Mutating a minibinder against a bacterial NAD(P)H-dependent oxidoreductase

The target was a bacterial NAD(P)H-dependent oxidoreductase, with this sequence: MKILAFGASTSSTSINRRFAVYAANQVAGAEVTDLDLRDFDLPIYSADLEAEQGAPADAQRFLDLIQSHDGLVISMAEHNGSYSAAFKNLYDWTSRIEKNVWCGKPMLLLSTSPGGRGGESVMETAKATFPRMGADLKATFSLPNFAESFDDSEGIGDAELNALFVKALGAFSD

The starting minibinder had this sequence: HNKTGGPPTPKQERKIQRFLKAQAKIFSEAKSLSEYQGIAKNALHQSKQRQDIVLTRRLIALIAEWDPILRAREAAARQ

This is the structural model for those sequences.
Amino acid sequence: MKILAFGASTSSTSINRRFAVYAANQVAGAEVTDLDLRDFDLPIYSADLEAEQGAPADAQRFLDLIQSHDGLVISMAEHNGSYSAAFKNLYDWTSRIEKNVWCGKPMLLLSTSPGGRGGESVMETAKATFPRMGADLKATFSLPNFAESFDDSEGIGDAELNALFVKALGAFSD
Amino acid sequence: HNKTGGPPTPKQERKIQRFLKAQAKIFSEAKSLSEYQGIAKNALHQSKQRQDIVLTRRLIALIAEWDPILRAREAAARQ
């Protein structure tokens, strides 16, 4: 299974990128593409810019990456109760090329944050809207208190929380 | 993680038992044989990736317990 994995942010130390890549690698038999959203260079969306120049090449490149993979593992960063600006801009531009942004792909939708809510608000927004934009949403999982909850070598420390994570992986992968 | 396969510490034992208890509940609540099989496969993959030999052995035993139960439940649902 070819999995496109990314954190929906552009921080160089992105906890959501770390979590998305970790989760994708926990899928048995996965071939993981670790996508860094910093590799996308897009002006801020405006209707005037679209009318003048059309969609940027990097919006098409993002869509092509989604189309070329079998499944998606995305961890949503939450900035001020919503999407990161960088992710929202990429998403908005891509939707001008193809309304079905997620291309009907199976999706494992994640979120994590330093705090106790684990990106709850951005998760609710994505859950409500991503299916209408072409996501086959298989499972969701939020990881609160990332620094205390997660280690790169040991994964999720809490036994019950890790069992729920493994359940989400199972729903996504089969 | 118990990478040696030797006797687990009391802390490791508690963590293993809590995980197995949660996993057994999740198996019992699986909506289909396919969902159960996906969960079991990924649980084993995770324990092997972590090189947790004791957890891997106990997961294999847990799956051996639940596999015939879920197969029988699926077969009964198709009648």

All structures and binding outcomes here were computed, and none was checked by experiment.

Trial 1 introduced R18K and A61R into the starting design, and the pair was predicted to weaken binding severely. R18, on the binder's first helix, had formed salt bridges with target D158 and E160 and lain against A159 and E160, whereas A61, on the third helix, had no lasting contact. The variant could not be placed reliably on the target. Lysine keeps the charge but may bridge two carboxylates less well than arginine, although A61R could also have contributed. The starting design remained the current lead.

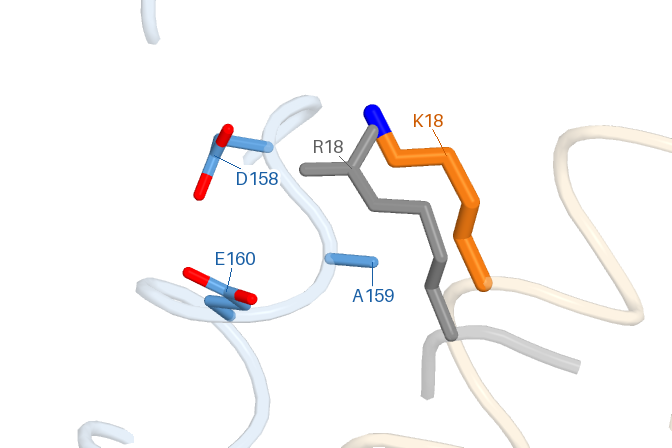
R18K beside target D158, A159 and E160, with the old side chain in gray, the new one in orange and target residues in blue. Only one of the repeated predictions is pictured each time, with dashes for its possible hydrogen bonds; a bond that most other predictions lack is treated as absent in the text.

In trial 2, with G38S on the binder's second helix, the modelled interface improved greatly. The glycine had only grazed target G170 and S173. Serine sat against G170 and D174 and made hydrogen bonds to S173 and the G170 backbone. A small side chain probably filled the space over the target's glycine, and replacing a flexible residue may also have steadied the binder's helix. This variant became the current lead.

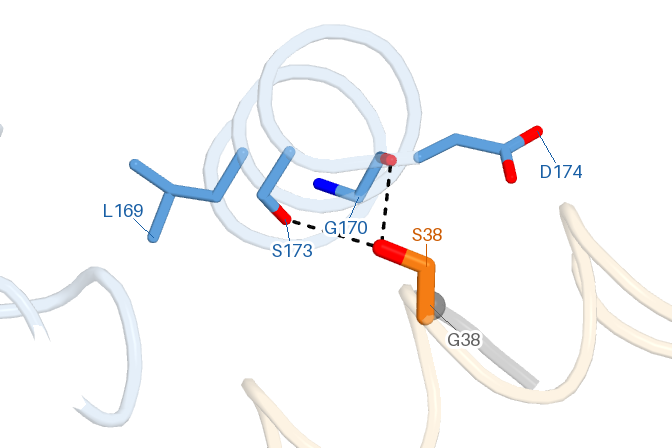
G38S with target L169, G170, S173 and D174.

Trial 3, Q46E, gave a much poorer predicted binder. The glutamine, farther along the second helix, had been hydrogen-bonded to target N162, and with glutamate no dependable binding mode emerged. The two side chains are nearly the same shape, so the likely trouble was the loss of the amide's hydrogen-bond donor or the cost of bringing a charge into the interface. Q46 was kept.

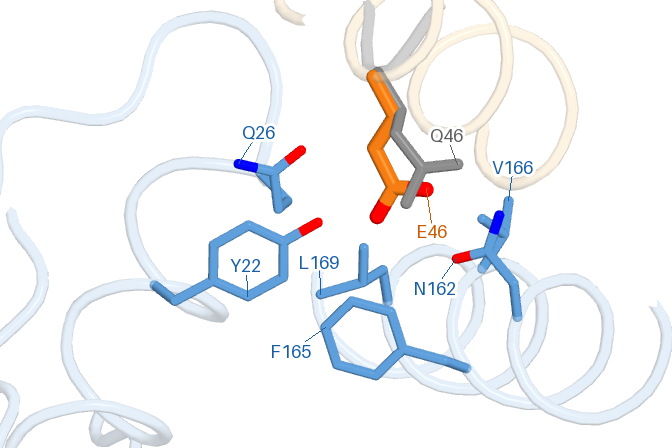
Q46E, overlaid on the earlier design's pose, among target Y22, Q26, N162, F165, V166 and L169.

Trial 4 tested S38A, which left predicted binding essentially unchanged. Alanine gave up the serine's hydrogen bonds but still rested on target G170 and D174, and elsewhere binder K15 gained a salt bridge to target E154. This suggested that having a small side chain at position 38 mattered more than having a hydroxyl. The current lead retained serine.

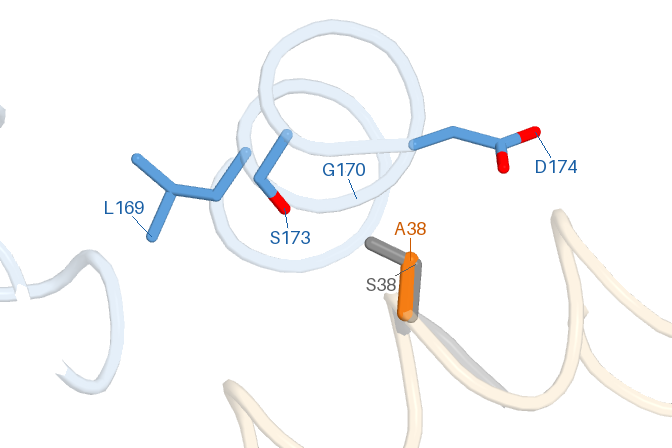
S38A with target L169, G170, S173 and D174.

With I39Y in trial 5, the modelled interface deteriorated sharply. This second-helix isoleucine had leaned on target K167 and G170, and the tyrosine variant found no convincing position on the target. A large aromatic ring was presumably hard to accommodate so close to the target's helix. The mutation was dropped.

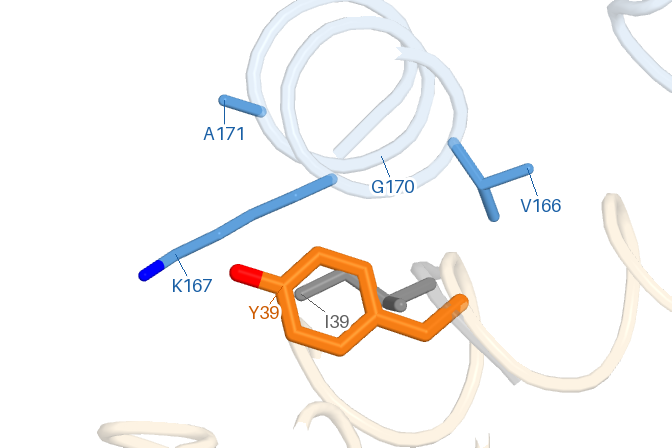
I39Y facing target V166, K167, G170 and A171.

Trial 6 made E35H, also on the second helix, and was predicted to weaken binding greatly. E35 had hydrogen-bonded to target D174 through its backbone, and the histidine variant had no trustworthy pose. Histidine has the same backbone atoms, so that contact did not explain the result. The glutamate stayed.

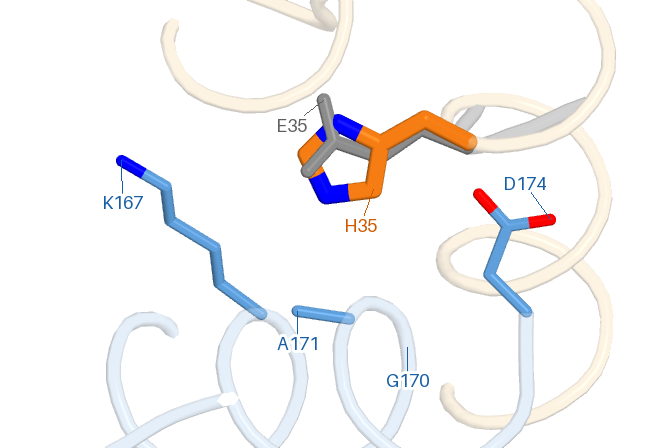
E35H, overlaid on the earlier design's pose, near target K167, G170, A171 and D174.

Trial 7 brought I26V to the binder's first helix and produced a far poorer predicted binder. Isoleucine had touched target A163, L164 and K167, whereas valine, one carbon smaller, no longer reached L164. Along the same helix, binder K15 lost its hydrogen bond to the target G157 backbone and R18 lost its packing against A159 and E160, although binder A22 picked up contact with A159. The shorter side chain seemed to change how the whole helix was seated, and it was not adopted.

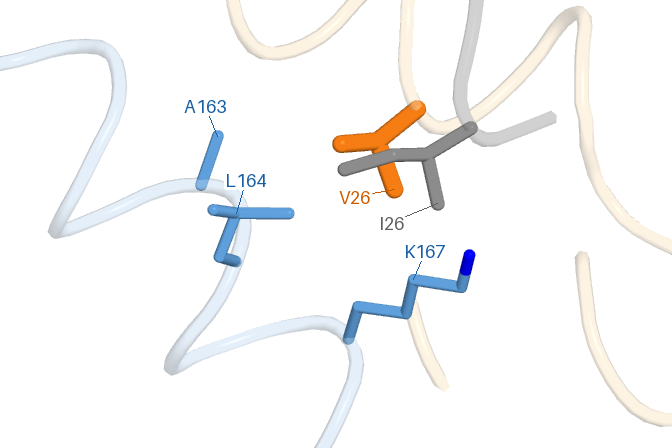
I26V against target A163, L164 and K167.

In trial 8, F19I and A22T were made together, and the modelled interface deteriorated badly. On the binder's first helix, F19 had covered target A159, N162 and A163, while A22 had met E160. The double mutant could not be positioned with confidence. Loss of the broad aromatic surface was a plausible cause, as was placing two beta-branched residues in a helix, but the trial could not separate the mutations. Neither was carried forward.

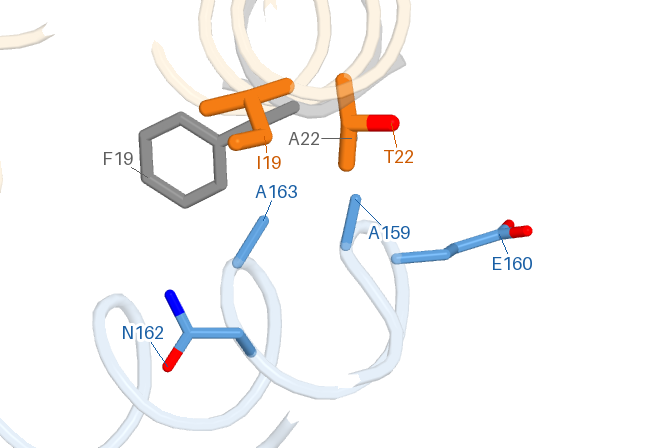
F19I and A22T with target A159, E160, N162 and A163.

Trial 9 combined K48E and R50L on the second helix, with little effect on predicted binding. Binder position 48 had no persistent contact with either charge. R50 had only skimmed target E154 and N162 in the current lead, and leucine settled against E154, while binder S38 added a hydrogen bond to the target D174 backbone. Both mutated positions appeared peripheral, and the current lead stood.

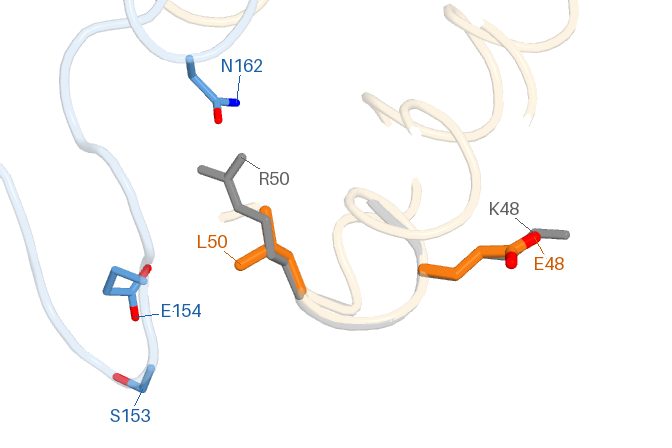
R50L and K48E, shown with target S153, E154 and N162.

Q23I, in trial 10, was predicted to strengthen binding. The first-helix glutamine had scarcely reached target A163 and V166, whereas isoleucine packed against both. A hydrocarbon side chain probably suited this nonpolar patch better than an amide. Binder I26 lost its contact with target L164 in the process, so that contact alone was unlikely to account for trial 7. Q23I joined G38S in the current lead.

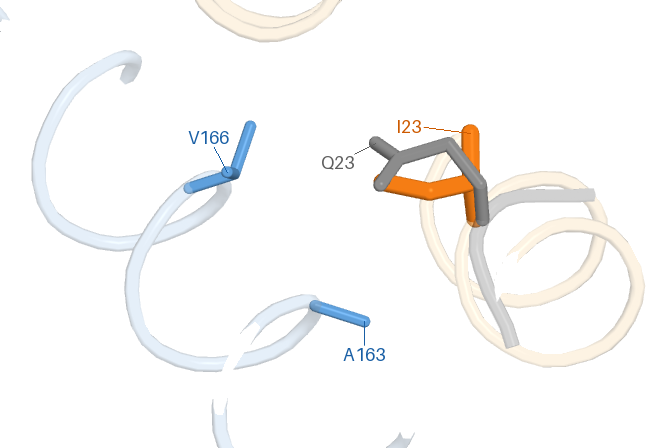
Q23I beside target A163 and V166.

Trial 11 tried I39T, and the modelled interface held about level. The side chain's contact moved from target K167 to V166. Binder N42 gained a hydrogen bond to the target L169 backbone, while binder S38 lost those to G170 and S173. Set beside the tyrosine result, this implied that position 39 tolerated some polarity more readily than bulk. Isoleucine remained in place.

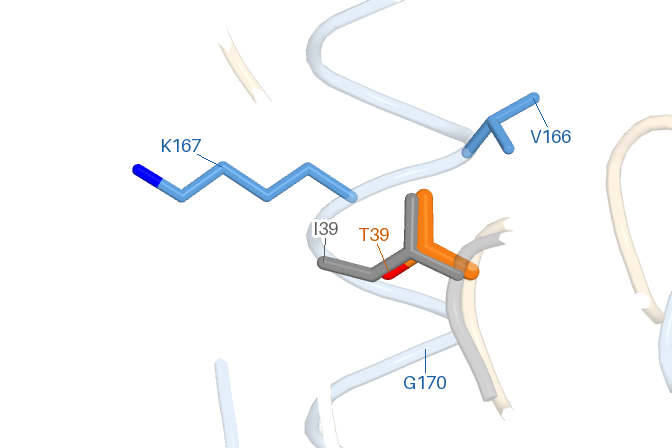
I39T facing target V166, K167 and G170.

Trial 12 paired H1S with I23L and yielded a better predicted binder. In the binder's N-terminal loop, histidine had simply lain against target E154, whereas serine hydrogen-bonded to it through both backbone and side chain. Leucine at position 23 made less contact than isoleucine, just brushing target A163. Elsewhere, binder N42 gained a hydrogen bond to the target L169 backbone and binder R50 came to rest on E154. The new polar bonds offered the more obvious explanation, but neither mutation was tested alone. Both entered the current lead.

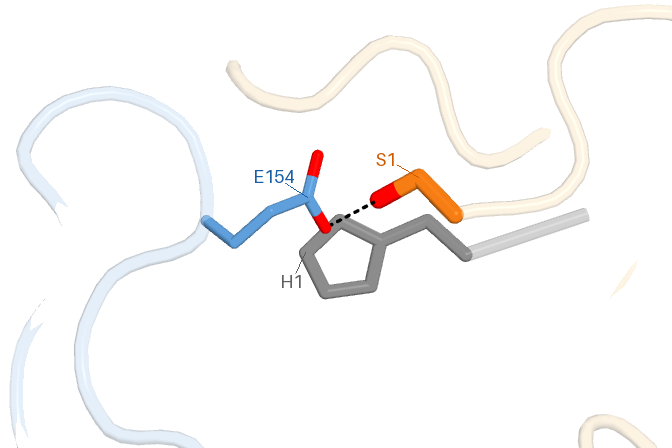
H1S next to target E154.

Trial 13 made S38L and H45S on the second helix, which together were predicted to weaken binding. Leucine still contacted target G170 and D174 but lacked the serine's hydrogen bonds, and the backbone bond from binder E35 to D174 disappeared. H45 had bonded to the target N25 backbone and lain across Q26 and A28, and serine maintained none of this. Since alanine had been tolerated at 38, the missing hydroxyl was a less likely cause than leucine's bulk, the lost histidine contacts, or both. The pair was discarded.

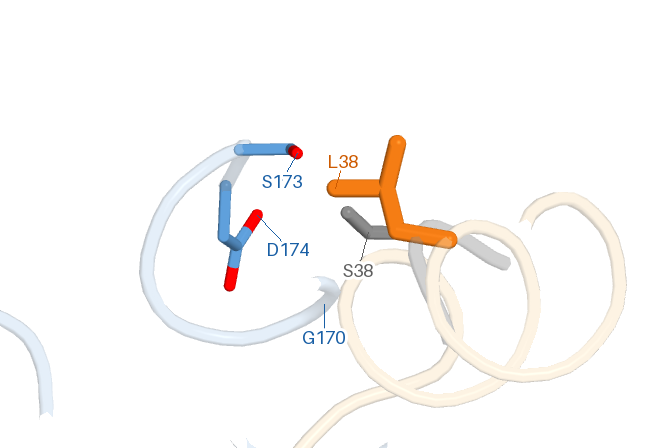
S38L with target G170, S173 and D174.

In trial 14, A22T and N42E gave a predicted binder comparable to the current lead. Threonine kept the first-helix contact with target E160 and added A163. On the second helix, glutamate preserved the asparagine's hydrogen bonds to target S173 and the A28 backbone and packed against V27 and L169, but lost the bond to the L169 backbone. Other contacts were traded: binder R50 gained a hydrogen bond to target Y22, for example, while binder H45 lost its bond to N25. Gains and losses apparently balanced, and neither mutation was kept. The tolerance of A22T here hinted that F19I had been the larger problem in trial 8.

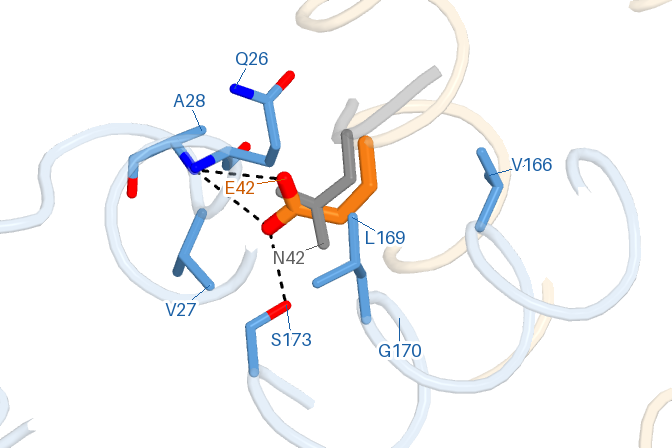
N42E among target V27, A28, L169 and S173 and their neighbours.

Trial 15 placed K15Y on the first helix, and the modelled interface was about as good as before. Lysine's hydrogen bond to the target G157 backbone gave way to tyrosine contact with A159 and a hydrogen bond to N162, while binder R50 lost its packing on target E154. This looked like an even exchange, and the lysine was retained.

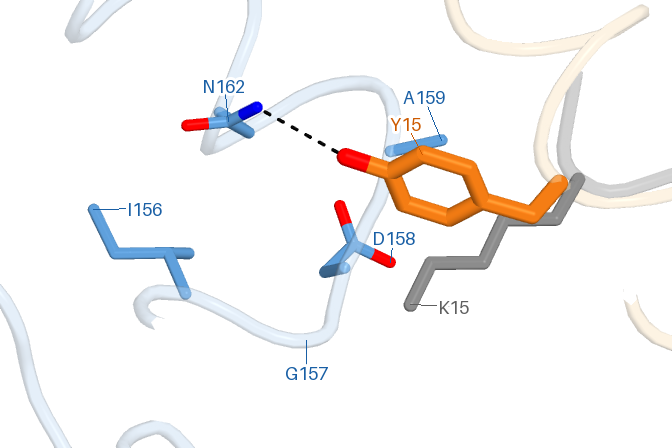
K15Y near target I156, G157, D158, A159 and N162.

The best design overall came from trial 12. It differed from the start by H1S, Q23L and G38S, and it was a far better predicted binder, with a confidently modelled interface. Its sequence was: SNKTGGPPTPKQERKIQRFLKALAKIFSEAKSLSEYQSIAKNALHQSKQRQDIVLTRRLIALIAEWDPILRAREAAARQ

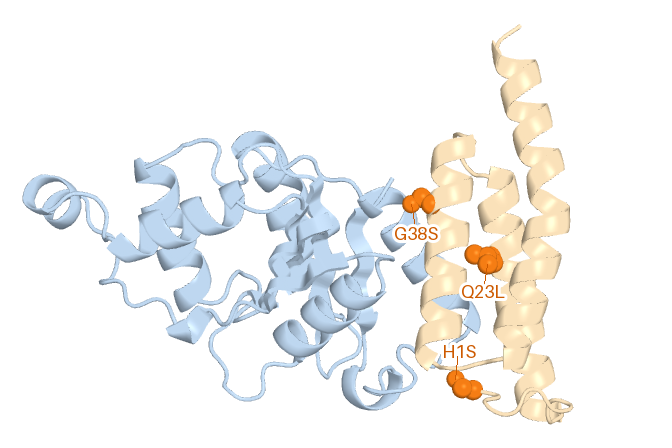
The whole final complex, with the target in pale blue, the binder in pale orange and the side chains that differ from the start as orange spheres.

Taken together, the predictions favored two binder helices laid against the target helix running from A159 to S173 and its neighbouring loops. On the first helix they favored arginine at 18 for target D158 and E160, probably phenylalanine at 19, and isoleucine at 26 against target A163 and K167, with an aliphatic residue at 23. On the second they favored serine or alanine at 38 over target G170, a compact side chain at 39, glutamate at 35, glutamine at 46 for target N162, and possibly histidine at 45 for target N25 to A28. An N-terminal serine bonded to target E154 was favored in combination with leucine at 23. Binder positions 15, 22, 42, 48 and 50 appeared to allow some latitude. The clearest things to avoid, by these predictions, were glycine at 38, the shorter valine at 26, a bulky ring at 39, histidine at 35 and a negative charge at 46.